# Side-chain changes in a minibinder against an Actinomycetota nucleotidyltransferase

The target is a nucleotidyltransferase from Actinomycetota.

Target sequence: MIELDLPRLLAALHAGGVDYVVIGGIAAVFHGSPFPTEDLDITPEADQDNLERLAGALRGLNARIRTEGVPEGVPLPCDGASLAAAETWNLVTDAGDVDLSLRPSGTAGYPDLLRAAVATDLYDSPVLIASLGDVIRSKQAANRPKDQRILPTLRELLAQRPPPRPR

Starting binder: NRLRRELSRKFAEKLAEAWEEGKLTSKEYVKALQMFQEFIKSLTDDEVEELLDNFDDFFRDFLRDLREEMRERDDDERRRRRRRRQ

Here is the predicted structure of the unmutated complex.
């Protein structure tokens, strides 16, 4: 519906002081995937204070729950306790679609992803990007049809890369 | 599938209305959305149409089942804390 405004999303999360790792399709594109993506997938730190900061950023973006048949979305109970109540959230915002996964398939969540995450700047926002190995690990475990289409390419990218440099 | 989208829309709107009116806690509201997303995957097209035709009864029954499931989960946690090993 609303095109992804990645600079706006990242700036809002940064301004809110949210601790998170970018995962999924954006992380794959960062690592060289040729497959386009239309939403932002993130794994926030599950700490209650961090989820409340995330809720603040999401309120500023008018986040709503993405629901089939209701393109504008339905109301989100947008507070840290409510965000902790589910492992995944599919959201629509004024800046595009955002998916939250507290523990992406095959991972133990933020602390697991953080160990190999790549620190970088995207659109002048400092962000952590999940490693290519972790993107593959998560997509293998999820094993959805769209994951099956891109996994061979991601594995080829991984096989050609030197180990990531420490920060 | 147009009928599945219509059932989903009707359910989500009714649920949000109940939450906004204070008839559901936020925890119940979120759990109901999750349960419905899984529930609808198990339905045939004919079942979707039947639920649409009988939506008010379906919705009332769904909320009753939701609250029973949430109550049973709380009871199970209490029983596990009492430790049944001896």
């Amino acid at each position: 519906m609303i095109e992804l405004d990645l600079p706006r999303l990242l700036a809002a999360l940064h301004a809110g002081g949210v601790d998170y790792v970018v995962i999924g399709g954006i992380a794959a594109v960062f690592h060289g995937s040729p497959f386009p993506t239309e939403d932002l997938d993130i794994t926030p730190e599950a700490d209650q204070d961090n989820l409340e900061r995330l809720a603040g950023a999401l309120r500023g973006l008018n986040a709503r729950i993405r629901t089939e048949g209701v393109p504008e979305g339905v109301p989100l109970p947008c507070d840290g306790a409510s965000l902790a109540a589910a492992e995944t959230w599919n959201l629509v915002t004024d800046a595009g679609d955002v998916d939250l996964s507290l523990r992406p398939s095959g991972t133990a969540g933020y602390p697991d992803l953080l160990r190999a995450a790549v620190a970088t700047d995207l659109y002048d926002s400092p962000v952590l990007i999940a490693s290519l190995g972790d993107v593959i690990r998560s997509k293998q475990a999820a094993n959805r049809p769209k994951d099956q289409r891109i996994l061979p390419t991601l594995r080829e990218l991984l096989a050609q890369r030197p180990p990531p440099r420490p920060r | 599938n147009r009928l599945r989208r219509e059932l989903s829309r009707k359910f989500a709107e009714k649920l949000a209305e109940a939450w906004e009116e204070g008839k559901l806690t936020s925890k119940e509201y979120v759990k109901a959305l999750q349960m419905f997303q899984e529930f609808i995957k198990s339905l045939t097209d004919d079942e979707v149409e039947e639920l649409l035709d009988n939506f008010d009864d379906f919705f009332r029954d769904f909320l009753r089942d939701l609250r029973e499931e949430m109550r049973e989960r709380d009871d199970d946690e209490r029983r596990r804390r009492r430790r049944r090993r001896q």

All structures and outcomes here are computed, so every statement about binding is a prediction and not a measurement.

## A12F/E13N

With A12F/E13N, predicted binding is essentially unchanged, and the starting design remains the running best. On the binder's first helix, A12 only grazes target loop residues T67, V70 and V74, whereas F12 packs against them. Position 13 makes no steady contact as either residue. Binder V30 meanwhile loses its packing on target P77, which may offset the ring's contribution.

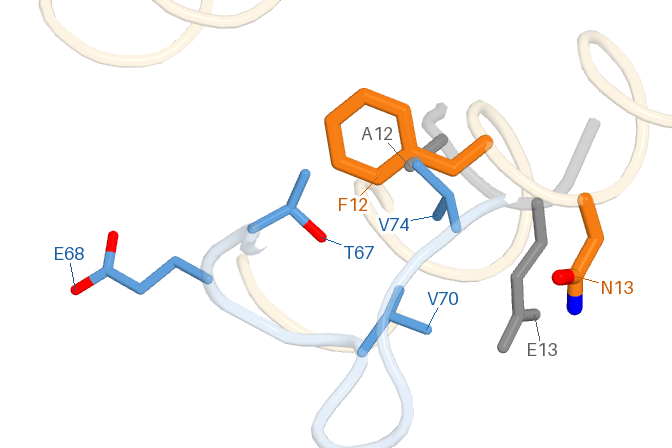
A12F/E13N beside target T67, E68, V70 and V74, with old side chains gray, new ones orange and target residues blue. Here and below, any dashes link polar atoms that lie close in one sampled model; a bond that most other predictions lack is treated as absent in the text.

## Y29W

The calculation strongly disfavors Y29W. On the second helix, Y29 hydrogen-bonds to the backbone of target P75 and packs against P77; with tryptophan, the binder has no reliable placement. The larger indole probably cannot reproduce the fit of tyrosine's ring and the reach of its hydroxyl.

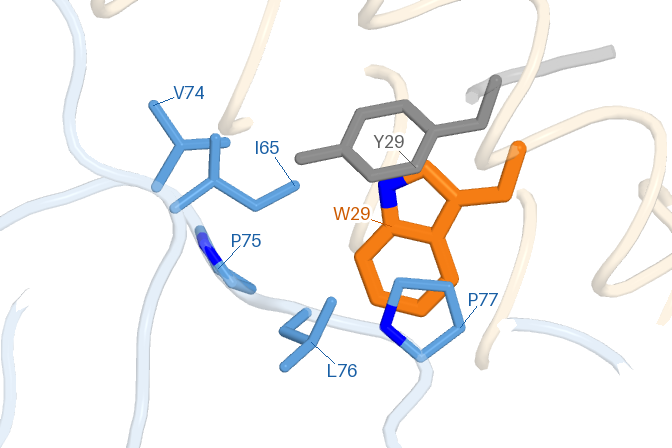
Y29W with target I65, V74, P75, L76 and P77.

## E17A/V30I

E17A/V30I is predicted to boost binding and becomes the running best. Binder V30 rests on target P77 and the strand residue W89, and I30 keeps these contacts while reaching S82 in a target helix. Position 17 has no steady contact before or after. A fuller fit from isoleucine's extra carbon is the likelier explanation, although the changes are not tested separately.

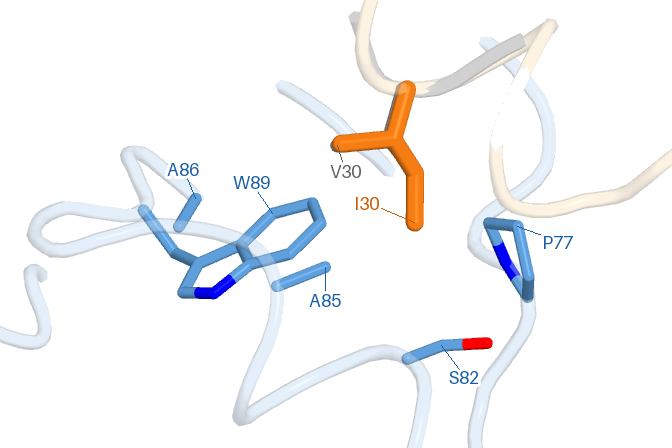
V30I with target P77, S82, A85, A86 and W89.

## R9E/E20L

R9E/E20L is predicted to diminish binding sharply. Binder R9 brushes target E68, G69 and V70, while E9 brushes only G69 and V70. Further along the first helix, L20 loses the light contact of E20 with target P75. An acidic side chain may be unwelcome near target E68, but these small contact losses do not account for so large a decline.

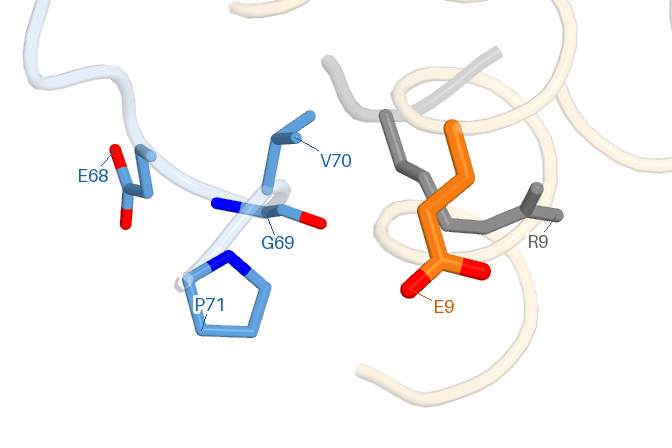
R9E with target E68, G69, V70 and P71.

## S8R/A12M/L33D

The calculation is indifferent to S8R/A12M/L33D, so the running best stands. Where binder S8 skims target E68, R8 forms a salt bridge with it and packs on T67. M12 turns alanine's light contacts with target T67 and V74 into packing. Possible costs are D33, which puts a charge where leucine grazed the hydrophobic target I65, and a new approach of binder E13 to the like-charged target E72. Gains and losses may cancel.

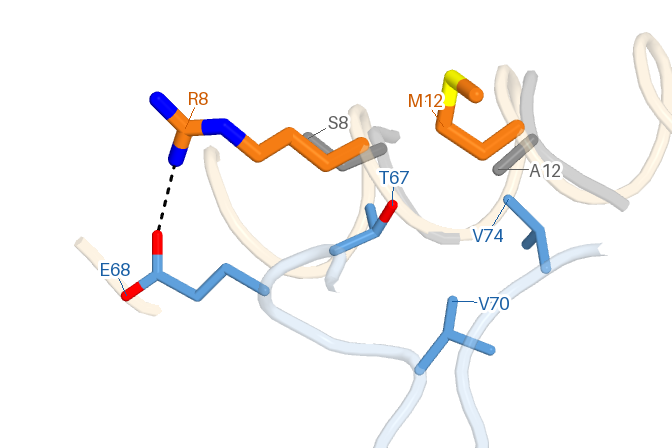
A12M and S8R with target T67, E68, V70 and V74.

## E20F

E20F is disfavored by the calculation. Binder E20 only brushes target P75, whereas phenylalanine packs against it. Aromatic rings often pair well with proline, so the contacts do not explain this result, but it shows that more packing need not improve a design.

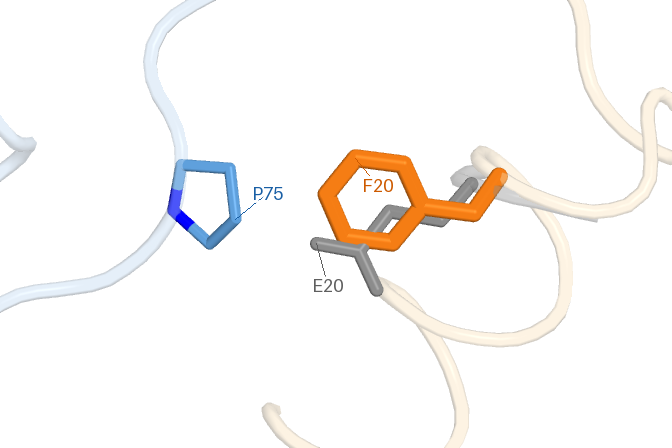
E20F with target P75.

## R5Y/W19R/Y29L

A steep fall in binding is predicted for R5Y/W19R/Y29L. In the running best, R5 lies against target E68, while W19 and Y29 both pack on target P75 and P77. The variant has no dependable bound arrangement. Losing both aromatic side chains from this proline-rich loop, along with tyrosine's hydrogen bond, is a plausible cause, though no change can be singled out.

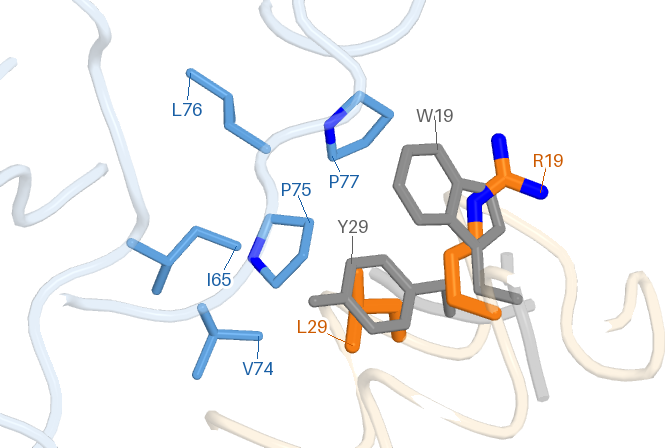
Y29L and W19R with target I65, V74, P75, L76 and P77.

## S26Y/Y29N

S26Y/Y29N is heavily disfavored by the calculation. Binder S26 normally sits against target P77, close to Y29, and the variant cannot be positioned with confidence. Asparagine can form hydrogen bonds but is probably too short to replace tyrosine's link to the target P75 backbone. A ring at position 26 evidently does not compensate.

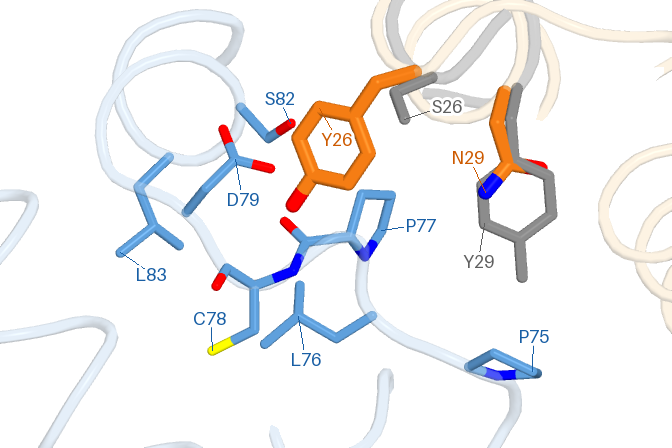
S26Y/Y29N laid onto the earlier design's pose, with target P75, L76, P77, C78, D79, S82 and L83.

## E20N/S26N/Y29L

E20N/S26N/Y29L is expected to diminish binding greatly. The original residues all meet the target loop at P75 or P77, and their replacement leaves the binder's position uncertain. Leucine is hydrophobic but has no side-chain group for a hydrogen bond. The loss of Y29 may suffice to explain the result, leaving the effect of the asparagines unknown.

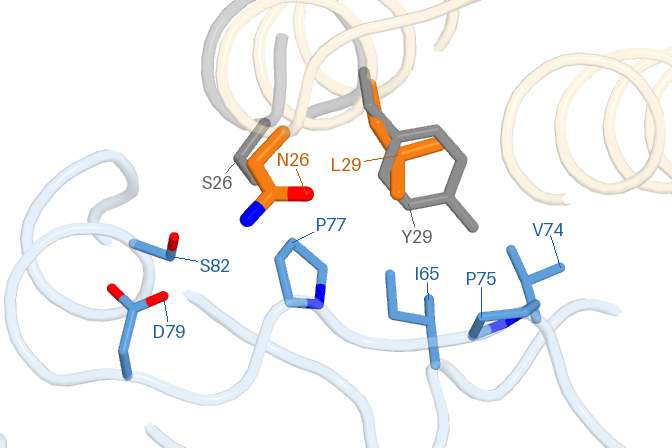
Y29L and S26N with target I65, V74, P75, P77, D79 and S82.

## R5S/W19L

The calculation disfavors R5S/W19L. Binder R5 packs on target E68, but S5 merely grazes G69. Likewise, W19 covers target P75 and P77, whereas L19 only skims P77. Both replacements are smaller, and the lost coverage at either end of the first helix's contact face probably explains the decline.

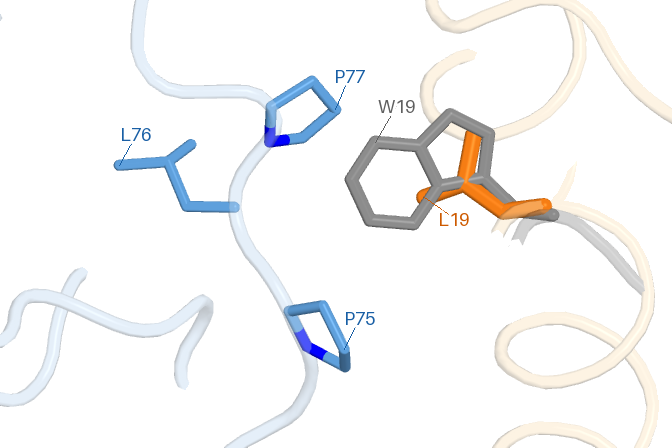
W19L with target P75, L76 and P77.

## R5K/S8N/R9K

R5K/S8N/R9K is favored by the calculation and is carried forward as the running best. Binder K5 keeps arginine's packing on target E68 and adds G69, and K9 packs on target V70, which R9 only brushed. N8 lightly touches target T67 as well as the E68 that serine grazed. The lysines retain positive charge near this acidic loop and may fit it more closely, although credit belongs to the set. The gain comes despite binder E13 approaching target E72.

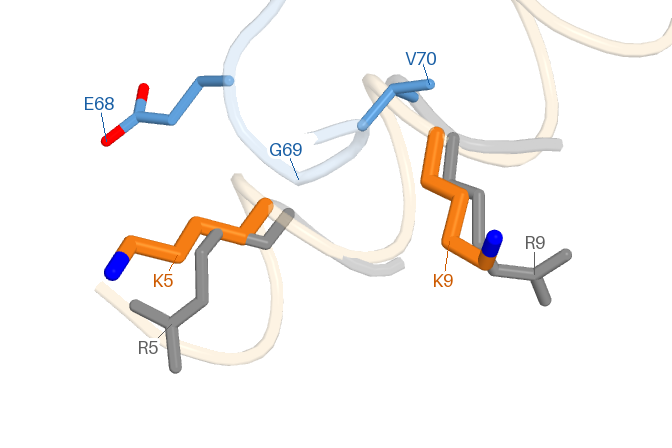
R9K and R5K with target E68, G69 and V70.

## A12M

Made alone, A12M is predicted to boost binding, giving a new running best. Binder A12 grazes target T67 and V74, whereas M12 packs on T67. Elsewhere, binder N8 gains a hydrogen bond to T67 and W19 gains packing on target L76, while packing is lost between binder S26 and target P77 and between binder Y29 and target P75. The flexible methionine appears to fill a gap and reseat the binder. Its earlier appearance in S8R/A12M/L33D brought no net gain, perhaps because of the different surrounding residues.

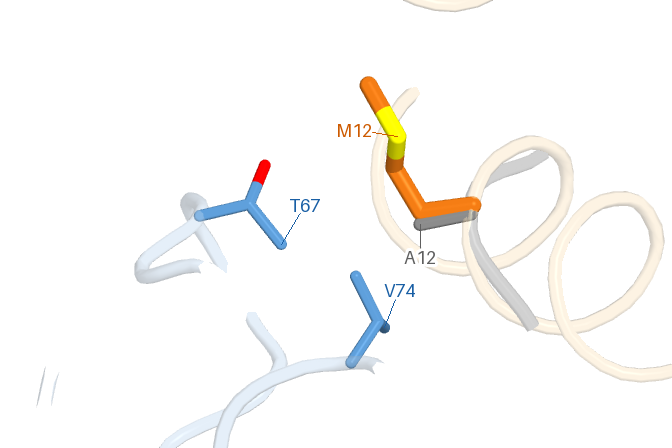
A12M with target T67 and V74.

## N8H/Y29M/Q34Y

Binding is predicted to diminish markedly with N8H/Y29M/Q34Y. Binder H8 packs on target T67 but lacks the hydrogen bonds of N8 to T67 and the E68 backbone. M29 keeps packing on target P77 without tyrosine's bond to the P75 backbone. Y34 loses the bond of Q34 to the target A85 backbone and makes no steady contact. Binder K5 gains a salt bridge to E68, S26 regains packing on P77, and E13 no longer crowds target E72, but the lost hydrogen bonds apparently matter more.

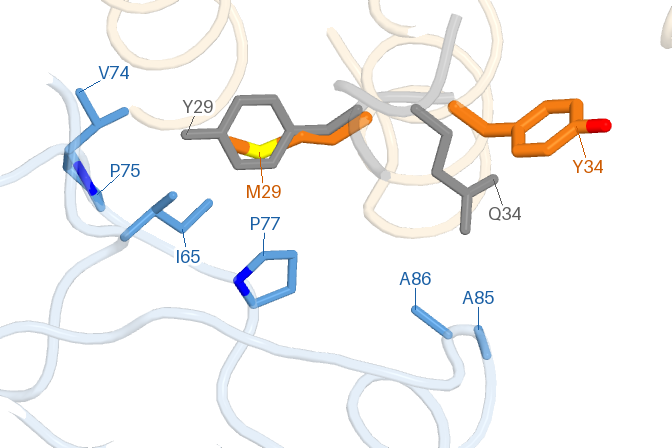
Y29M and Q34Y with target I65, V74, P75, P77, A85 and A86.

## W19L/E20D/Y29V

The calculation disfavors W19L/E20D/Y29V by a wide margin. In the running best, W19 spans target P75, L76 and P77, E20 rests on P75, and Y29 bonds to the P75 backbone. With all these side chains shortened, no convincing complex emerges, presumably because too little remains to grip the loop.

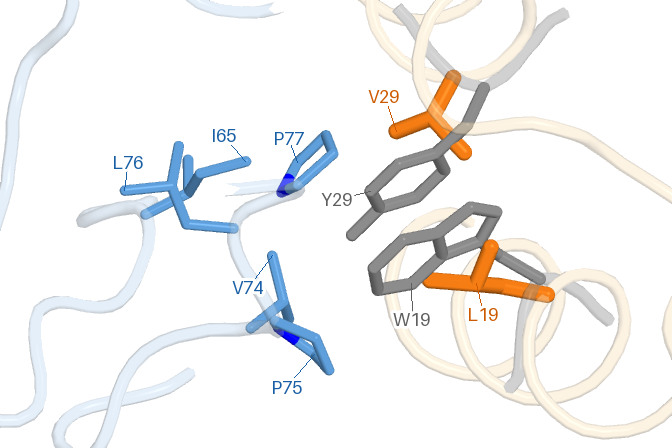
W19L and Y29V laid onto the earlier design's pose, with target I65, V74, P75, L76 and P77.

## N8S/S26L/I30M

N8S/S26L/I30M is predicted to diminish binding severely. Binder S8 loses asparagine's hydrogen bonds and only grazes target E68. L26 packs on target P77 and S82, which serine brushed, but M30 retains only W89 of the P77, S82, A85 and W89 patch covered by I30. Binder K9 and W19 also lose packing on target V70 and L76, respectively. The fit seems to loosen along both helices.

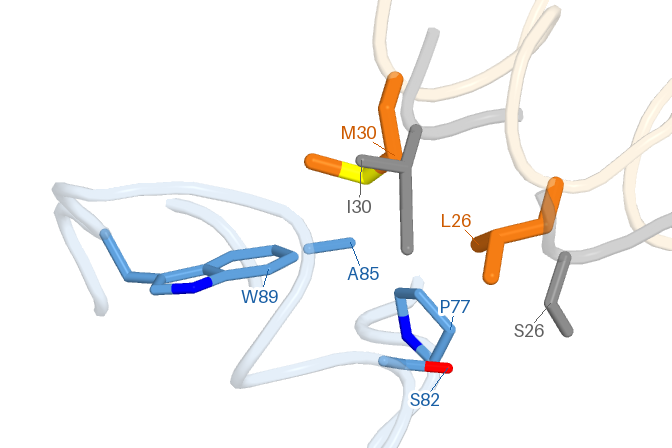
I30M and S26L with target P77, S82, A85 and W89.

## The resulting design

The best design overall carries R5K/S8N/R9K/A12M/E17A/V30I. The calculation strongly favors it over the start and models its interface with confidence.

Final binder: NRLRKELNKKFMEKLAAAWEEGKLTSKEYIKALQMFQEFIKSLTDDEVEELLDNFDDFFRDFLRDLREEMRERDDDERRRRRRRRQ

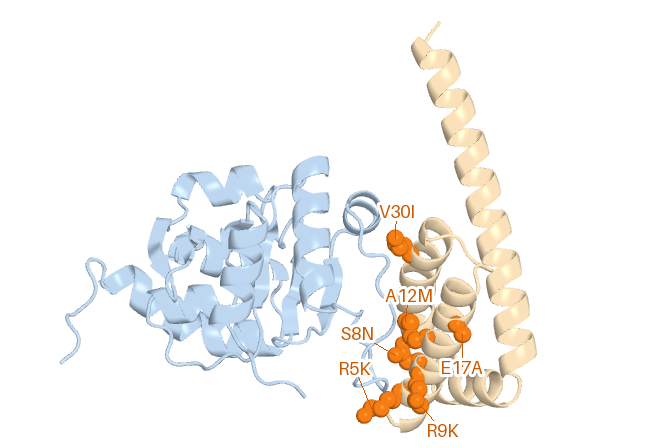
The whole final complex, with the target pale blue, the binder pale orange and side chains that differ from the start as orange spheres.

## What this target wants from a binder

Above all, the predictions favor an aromatic grip on the target loop from P75 to P77. Binder Y29 supplies packing and a backbone hydrogen bond, and every variant that replaces it is strongly disfavored, although only Y29W isolates the position. Binder W19 covers the same loop, supported by A16 and E20.

Against target T67 to V70, the predictions favor lysines at binder positions 5 and 9, a hydrogen-bonding asparagine at 8 and a flexible, hydrophobic methionine at 12. On the second helix, the preferred design has a branched isoleucine at 30, filling the patch beside target W89, and a glutamine at 34, bonding to the target A85 backbone.

The predictions argue against phenylalanine at binder position 20 and against trading hydrogen bonds for bulk. With less certainty, since these changes came in combination, they also discourage a smaller side chain at 19 and an acidic one at 9.